The binder covered a mostly helical face of the anti-sigma factor antagonist from Micrococcales, where exposed leucines and valines lay beside lysines and arginines. It was a nanobody, numbered here sequentially along its chain, as is the target. All structures and binding outcomes below were predicted from modeled complexes rather than measured.

Target: MNLDVSTREVGDVTVVAIAGEVDVFSAPALRDEMNRVIAEGRTRLVADLTDVPFLDSTGLGVLVGRLKAVRQQQGELRLVIASDRLLRNFSITGLDKVFRIYPTADKALADLS

Starting nanobody: QVQLVQSGGGLVQAGGSLRLSCAASVRISSLLSIGWYRQAPGKQRELVADIILGDYYNYADSGKGRFTISRDNAKNTVYLQMNRLKPEDTAVYYCHAMYYSGGWKDAWGQGTQVTVSS

Structure prediction before any mutation:
């Protein structure tokens, strides 16, 4: 498994830290962990992609699907992206307009109330 | 604004099949997602299946292996094929689309009743 997905809790916010490539083979692991977190009633989320060097269309689909899931429960999903390469991927697809994107987890957490 | 017009639904015996249709007023490719939710009496609306970014097919566990979402881009239409129906599939089924237009927008179809008798 090239993907490591871990969680930590900061108050009522859950930070989902992702490390490794997200593609058709690894994306189910990300989806399943985020589903578990949401099923536990944790719907204020930060997905930290700082250590993700590559994210394909399957990975983007997982993130949009999880955004939809939390919005249905009046929650939110914010992203941490520091890589210019990954930010370009979001810009090309228009998903930089979809997600609130922060350069660090601290900034994403500070903007949550 | 995006309009969604549903057709299909009705009464069917357990083990039977139904196909739901949803015609969108815009190209499917212009939507962030399009798919199906359902709501049984006394329950919250739940995802059944959707197509995200025109490419990622997403299914809820409840219909896994029995339900298939598909599309006809020429008709701006998505379909939900429901096989081996069970009484617990009884619900109002709603087509839903999500899109960006100066902010996030949701469009919902009018709903169609699916009733599965035992």

Each variant was made from the incumbent, the best design so far, and compared with it. Changes always refer to nanobody residues.

His96Arg replaced a CDR3 histidine that grazed target Lys68. The prediction marked it as strongly affinity-reducing, and the starting design remained the incumbent. No reliable pose emerged; a long, positive side chain may have been unwelcome beside that lysine.

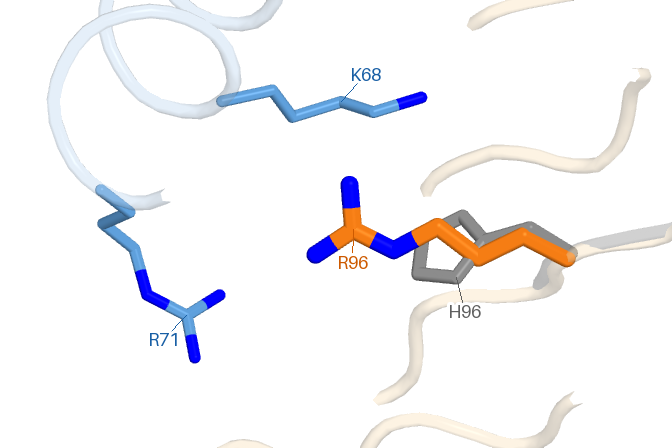
His96Arg, laid onto the earlier pose near target Lys68 and Arg71, with the old side chain gray, the new one orange and target residues blue. The close-ups each come from a single predicted structure, whose polar contacts are dashed; a bond that most other predictions lack is treated as absent in the text.

Trp104Tyr changed a CDR3 residue that rested against target Arg71 and Val98 and hydrogen-bonded to the Val98 backbone. I read the prediction as a large gain for binding, and this became the incumbent. Tyrosine kept those contacts and added target Leu67, suggesting that the smaller ring fitted better. Elsewhere, binder Tyr37 and Ile52 gained packing, while Leu32 left target Val64 and Ser33 lost its hydrogen bond to target Lys68.

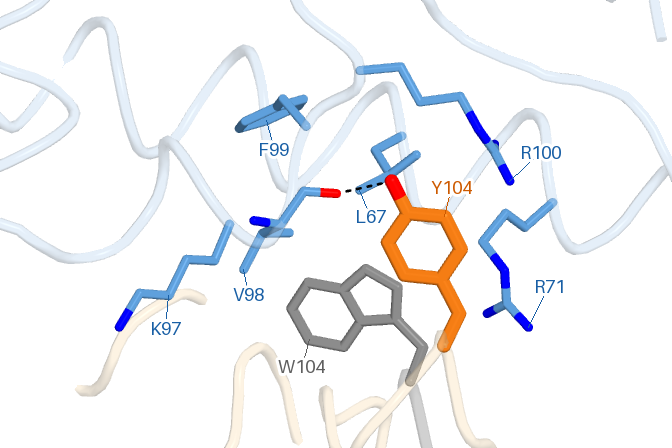
Trp104Tyr with target Leu67, Arg71 and Val98.

Ile52Met and Asp106Glu came together. Ile52, in CDR2, lay against target Gly61 and Val64, while Asp106, in CDR3, formed a salt bridge with target Arg71. The variant was expected to bind far more loosely than the incumbent and was dropped. Its placement was uncertain. Either longer side chain might have upset a close fit.

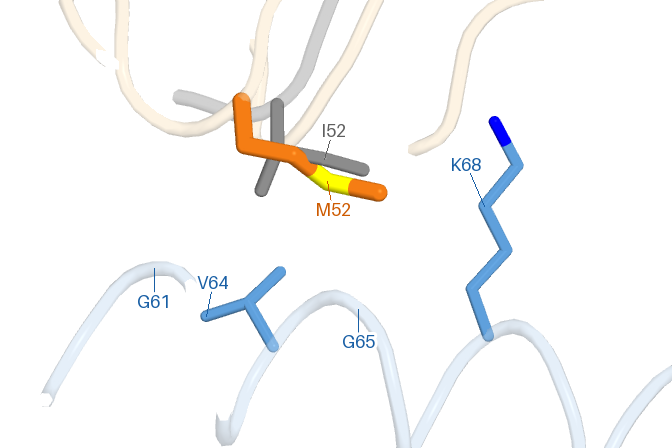
Ile52Met with target Gly61, Val64, Gly65 and Lys68.

Tyr104Phe and Asp106Leu altered the ring against target Leu67, Arg71 and Val98 and the acid paired with Arg71. The pair was predicted to reduce affinity sharply and was discarded. The model found no dependable arrangement. Losing the hydroxyl, the charge or both could have been responsible.

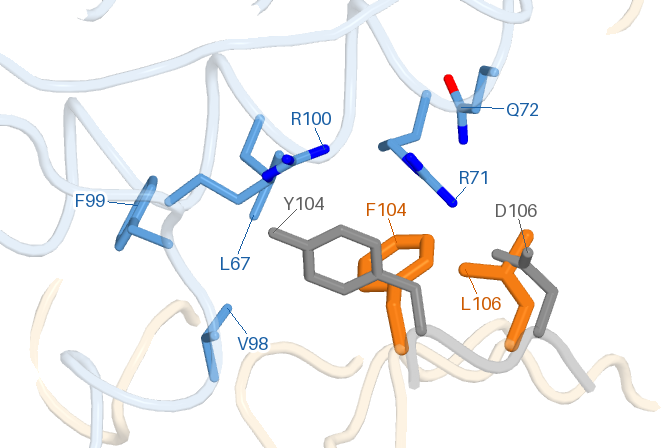
Tyr104Phe and Asp106Leu with target Leu67, Arg71 and Val98.

Leu53Ile changed a CDR2 contact with target Leu60, Val64 and Leu95. It came with Tyr100Gly in CDR3, where tyrosine touched target Lys97 and Val98 and hydrogen-bonded to the Lys97 backbone. To my eye, the prediction was a heavy loss, and the incumbent stayed. With no trustworthy pose, altered branching at 53 and a more flexible CDR3 both remained plausible causes.

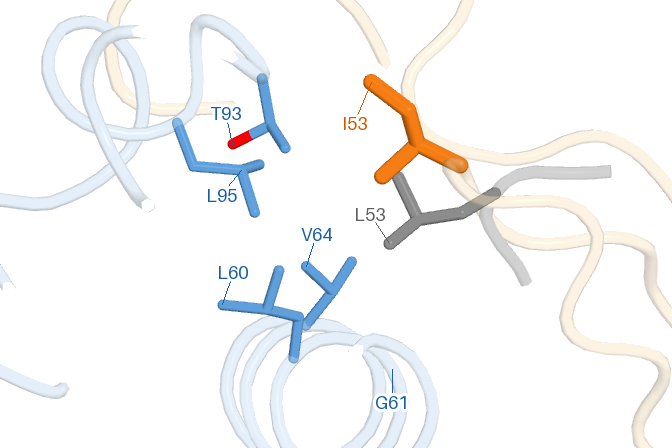
Leu53Ile with target Leu60, Val64 and Leu95.

Leu32Ile changed a CDR1 residue touching target Val98. Modeled binding was far looser, so it was not kept. Isoleucine still reached Val98, binder Ser33 regained its bond to target Lys68, and binder Tyr56 lost target Val62. These small shifts did not explain so large a drop.

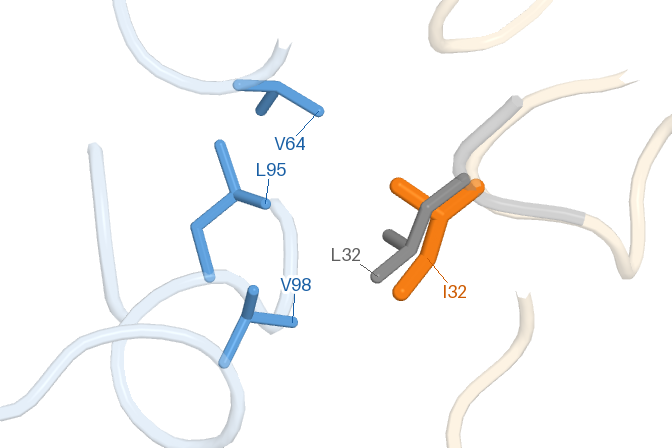
Leu32Ile with target Val64, Leu95 and Val98.

Tyr104Arg and Asp106Gly replaced the ring on target Leu67, Arg71 and Val98 and the salt bridge to Arg71. The computed verdict was strongly affinity-reducing, and neither was retained. The complex could not be placed with confidence. Adding a positive charge while removing a negative one probably suited the neighborhood of Arg71 poorly.

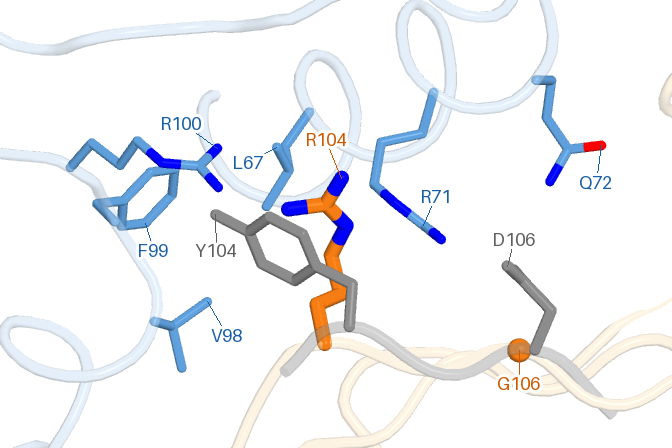
Tyr104Arg and Asp106Gly, laid onto the earlier pose near target Leu67, Arg71 and Val98.

Asn58Asp changed a CDR2 residue with no lasting target contact. As I saw it, this was a predicted gain, and it joined Tyr104 in the incumbent. Aspartate formed salt bridges with target Arg31 and Arg66, the backbone of binder Tyr59 hydrogen-bonded to Arg31, and Ser33 recovered its bond to target Lys68. Since asparagine and aspartate are nearly the same size, charge was the likely reason.

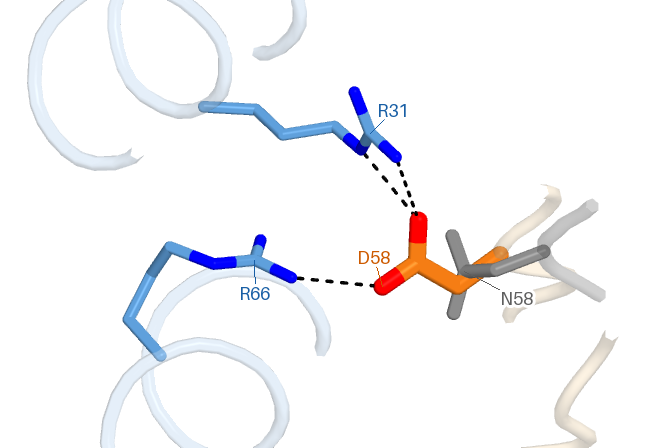
Asn58Asp with target Arg31 and Arg66.

Lys105Gly removed a CDR3 side chain that had no steady partner on the target. Binding was predicted to be on par with the incumbent, which stayed. Glycine also made no persistent contact, although binder His96 settled against target Lys68. Position 105 apparently contributed little.

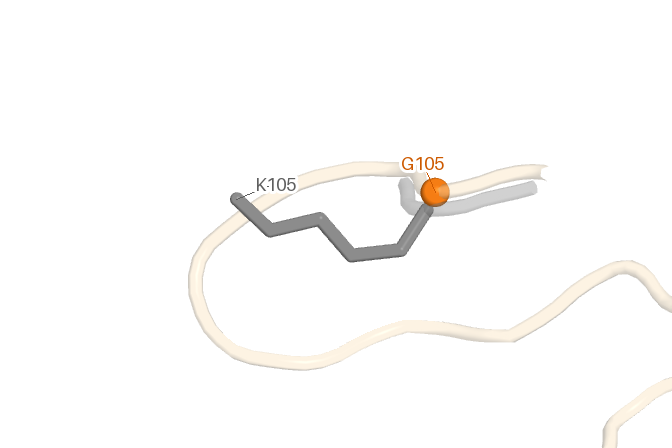
Lys105Gly, with no target residue close enough to be drawn.

Tyr100Asp replaced the tyrosine that touched target Lys97 and Val98 and bonded to the Lys97 backbone. It was computed to be roughly affinity-neutral and was not adopted. Aspartate only brushed Lys97, and binder Leu32, Ile52 and Leu53 each lost some packing. Perhaps the ring was dispensable, or attraction to the lysine compensated.

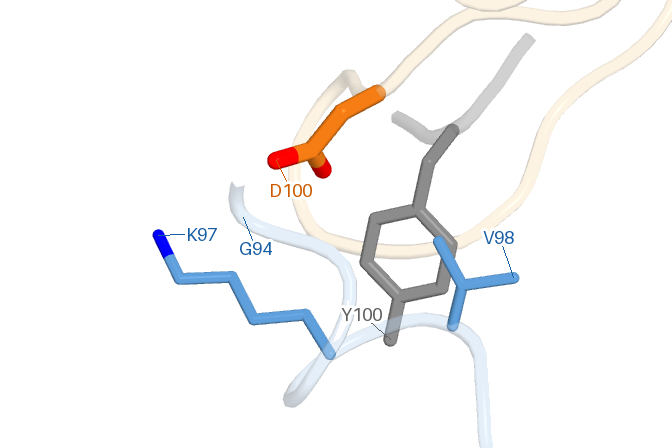
Tyr100Asp with target Gly94, Lys97 and Val98.

Leu32Val and Ser33Gly shortened neighbors in CDR1: leucine touched target Val98, and serine lay against and hydrogen-bonded to target Lys68. I took the prediction as a loss for binding, and the incumbent held. Both new residues only skimmed the target. Binder Asp50, Ile52 and His96 gained packing, but Tyr100 lost its backbone bond and its contact with Val98. The shorter side chains probably lacked reach, though their effects were not separated.

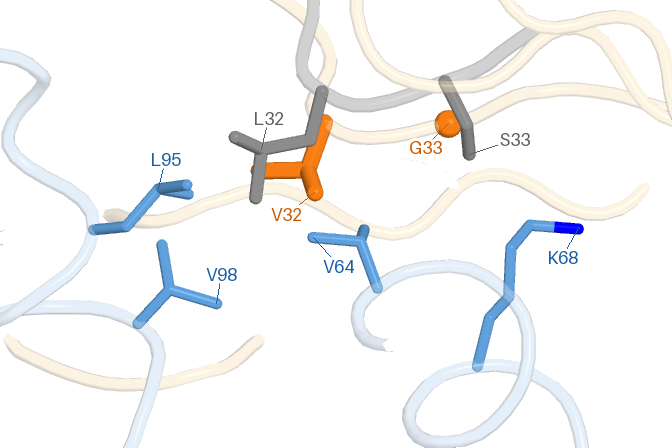
Leu32Val and Ser33Gly with target Val64, Lys68, Leu95 and Val98.

Gly54Glu, at a CDR2 position without steady contact, was paired with Tyr100Arg, at the tyrosine on target Lys97 and Val98. The variant was expected to bind more tightly, and both changes entered the incumbent. Glu54 found no regular partner, while binder Arg100 hydrogen-bonded to the backbone of target Thr93. Binder Tyr104 switched its hydrogen bond from target Val98 to Arg71, the backbone of framework Arg45 bonded to target Gln72, and Leu53 lost target Val64. Arginine's reach may have helped, but neither change was tested alone.

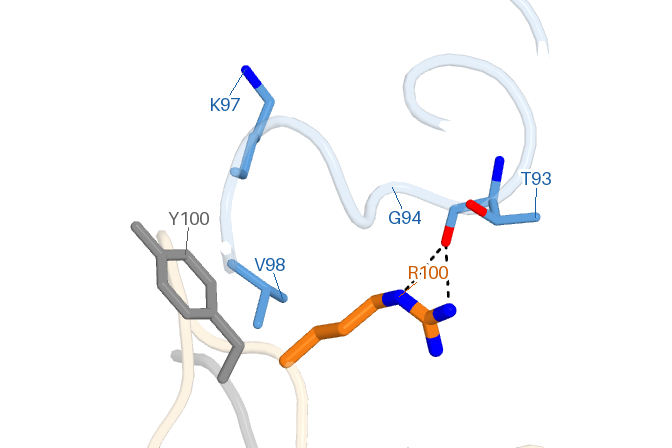
Tyr100Arg with target Thr93, Gly94, Lys97 and Val98.

Tyr56Trp enlarged a CDR2 ring lying on target Thr58, Gly61 and Val62. The model classed it as affinity-reducing, and tyrosine stayed. Tryptophan kept Gly61 and Val62, left Thr58, and reached target Ala27, Pro28 and Arg31. The wider footprint evidently did not mean a better fit, perhaps because the bulkier ring crowded the arginine that paired with binder Asp58.

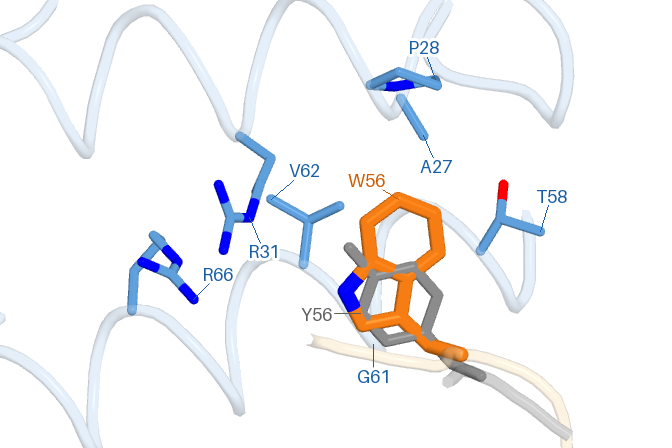
Tyr56Trp with target Ala27, Pro28, Arg31, Thr58, Gly61 and Val62.

Asp106Gln replaced the acid paired with target Arg71. In my reading, the prediction was a loss, and the incumbent stood. Glutamine made no stable contact, and binder Arg45 and Arg100 lost their hydrogen bonds, although Arg100 now touched target Gly94. This isolated change suggested that the salt bridge mattered. Since the earlier glutamate variant had also fared poorly, length might matter too, though Ile52Met confounded that comparison.

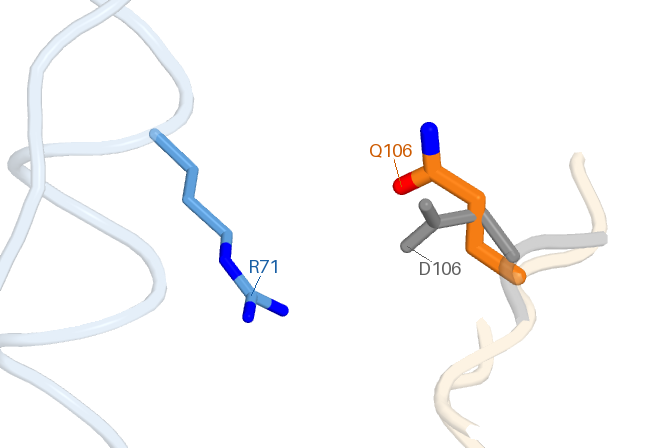
Asp106Gln with target Arg71.

Asp58Asn and Tyr104Trp restored starting residues where aspartate bridged target Arg31 and Arg66 and tyrosine contacted target Leu67, Arg71 and Val98. Predicted binding was far looser, and the variant was set aside. Asparagine merely grazed Arg66, tryptophan kept only Leu67, and binder Tyr37, Tyr59 and Arg100 lost contacts. This agreed with the earlier gains from each forward change alone.

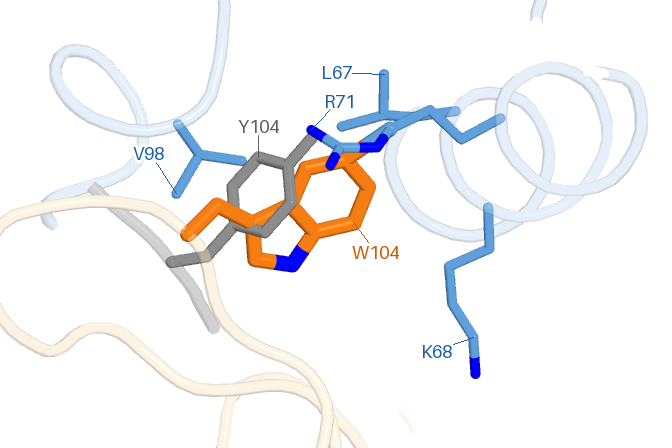
Tyr104Trp with target Leu67, Lys68, Arg71 and Val98.

Asp58Tyr and Tyr104Gln replaced the same acid at target Arg31 and Arg66 and the same ring at target Leu67, Arg71 and Val98. The pair was modeled as strongly affinity-reducing and was rejected. Neither new residue held a contact, and binder Tyr59 and Arg100 lost their hydrogen bonds, though Leu32 gained target Val64. Losing both the charge pairing and the aromatic packing was the probable cause.

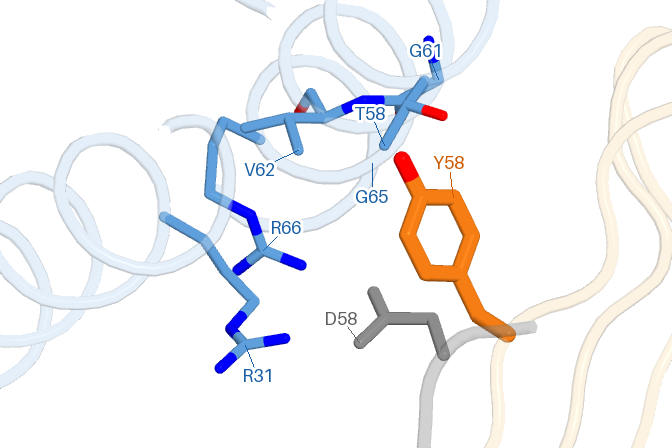
Asp58Tyr with target Arg31, Gly61, Val62 and Arg66.

The best design overall carried Gly54Glu, Asn58Asp, Tyr100Arg and Trp104Tyr. It had a confidently modeled interface and was predicted to bind far better than the start.

Final nanobody: QVQLVQSGGGLVQAGGSLRLSCAASVRISSLLSIGWYRQAPGKQRELVADIILEDYYDYADSGKGRFTISRDNAKNTVYLQMNRLKPEDTAVYYCHAMYRSGGYKDAWGQGTQVTVSS

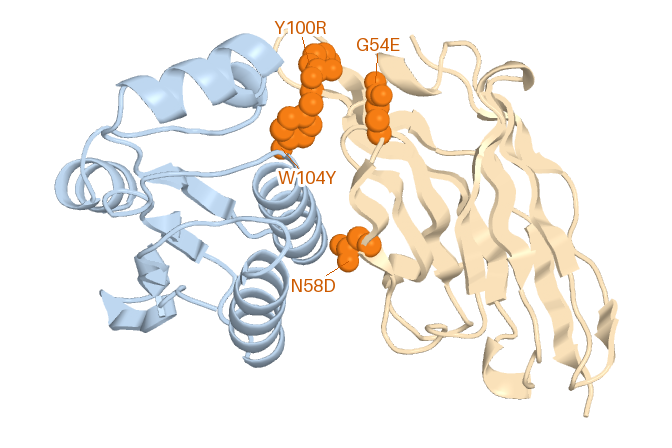
The whole final complex, with the target pale blue, the binder pale orange and side chains differing from the start as orange spheres.

The predictions favored a binder that met this target's positive charges with well-placed acids: Asp58 for target Arg31 and Arg66, and Asp106 for target Arg71. Binder Asp50 likewise paired with target Lys68, alongside Ser33, although Asp50 was never varied. At positions 104 and 56, tyrosine was preferred to tryptophan, the former against target Leu67, Arg71 and Val98 and the latter over target Thr58, Gly61 and Val62. Binder Ile52 and Leu53 supplied aliphatic cover for target Val64 and Leu60, though each was changed only in combination.

Position 105 tolerated glycine and position 100 tolerated aspartate, while arginine at 100 was favored in company with Glu54. The predictions argued against arginine at 96, branching next to the backbone at 32, and giving up the acid at 58 or 106.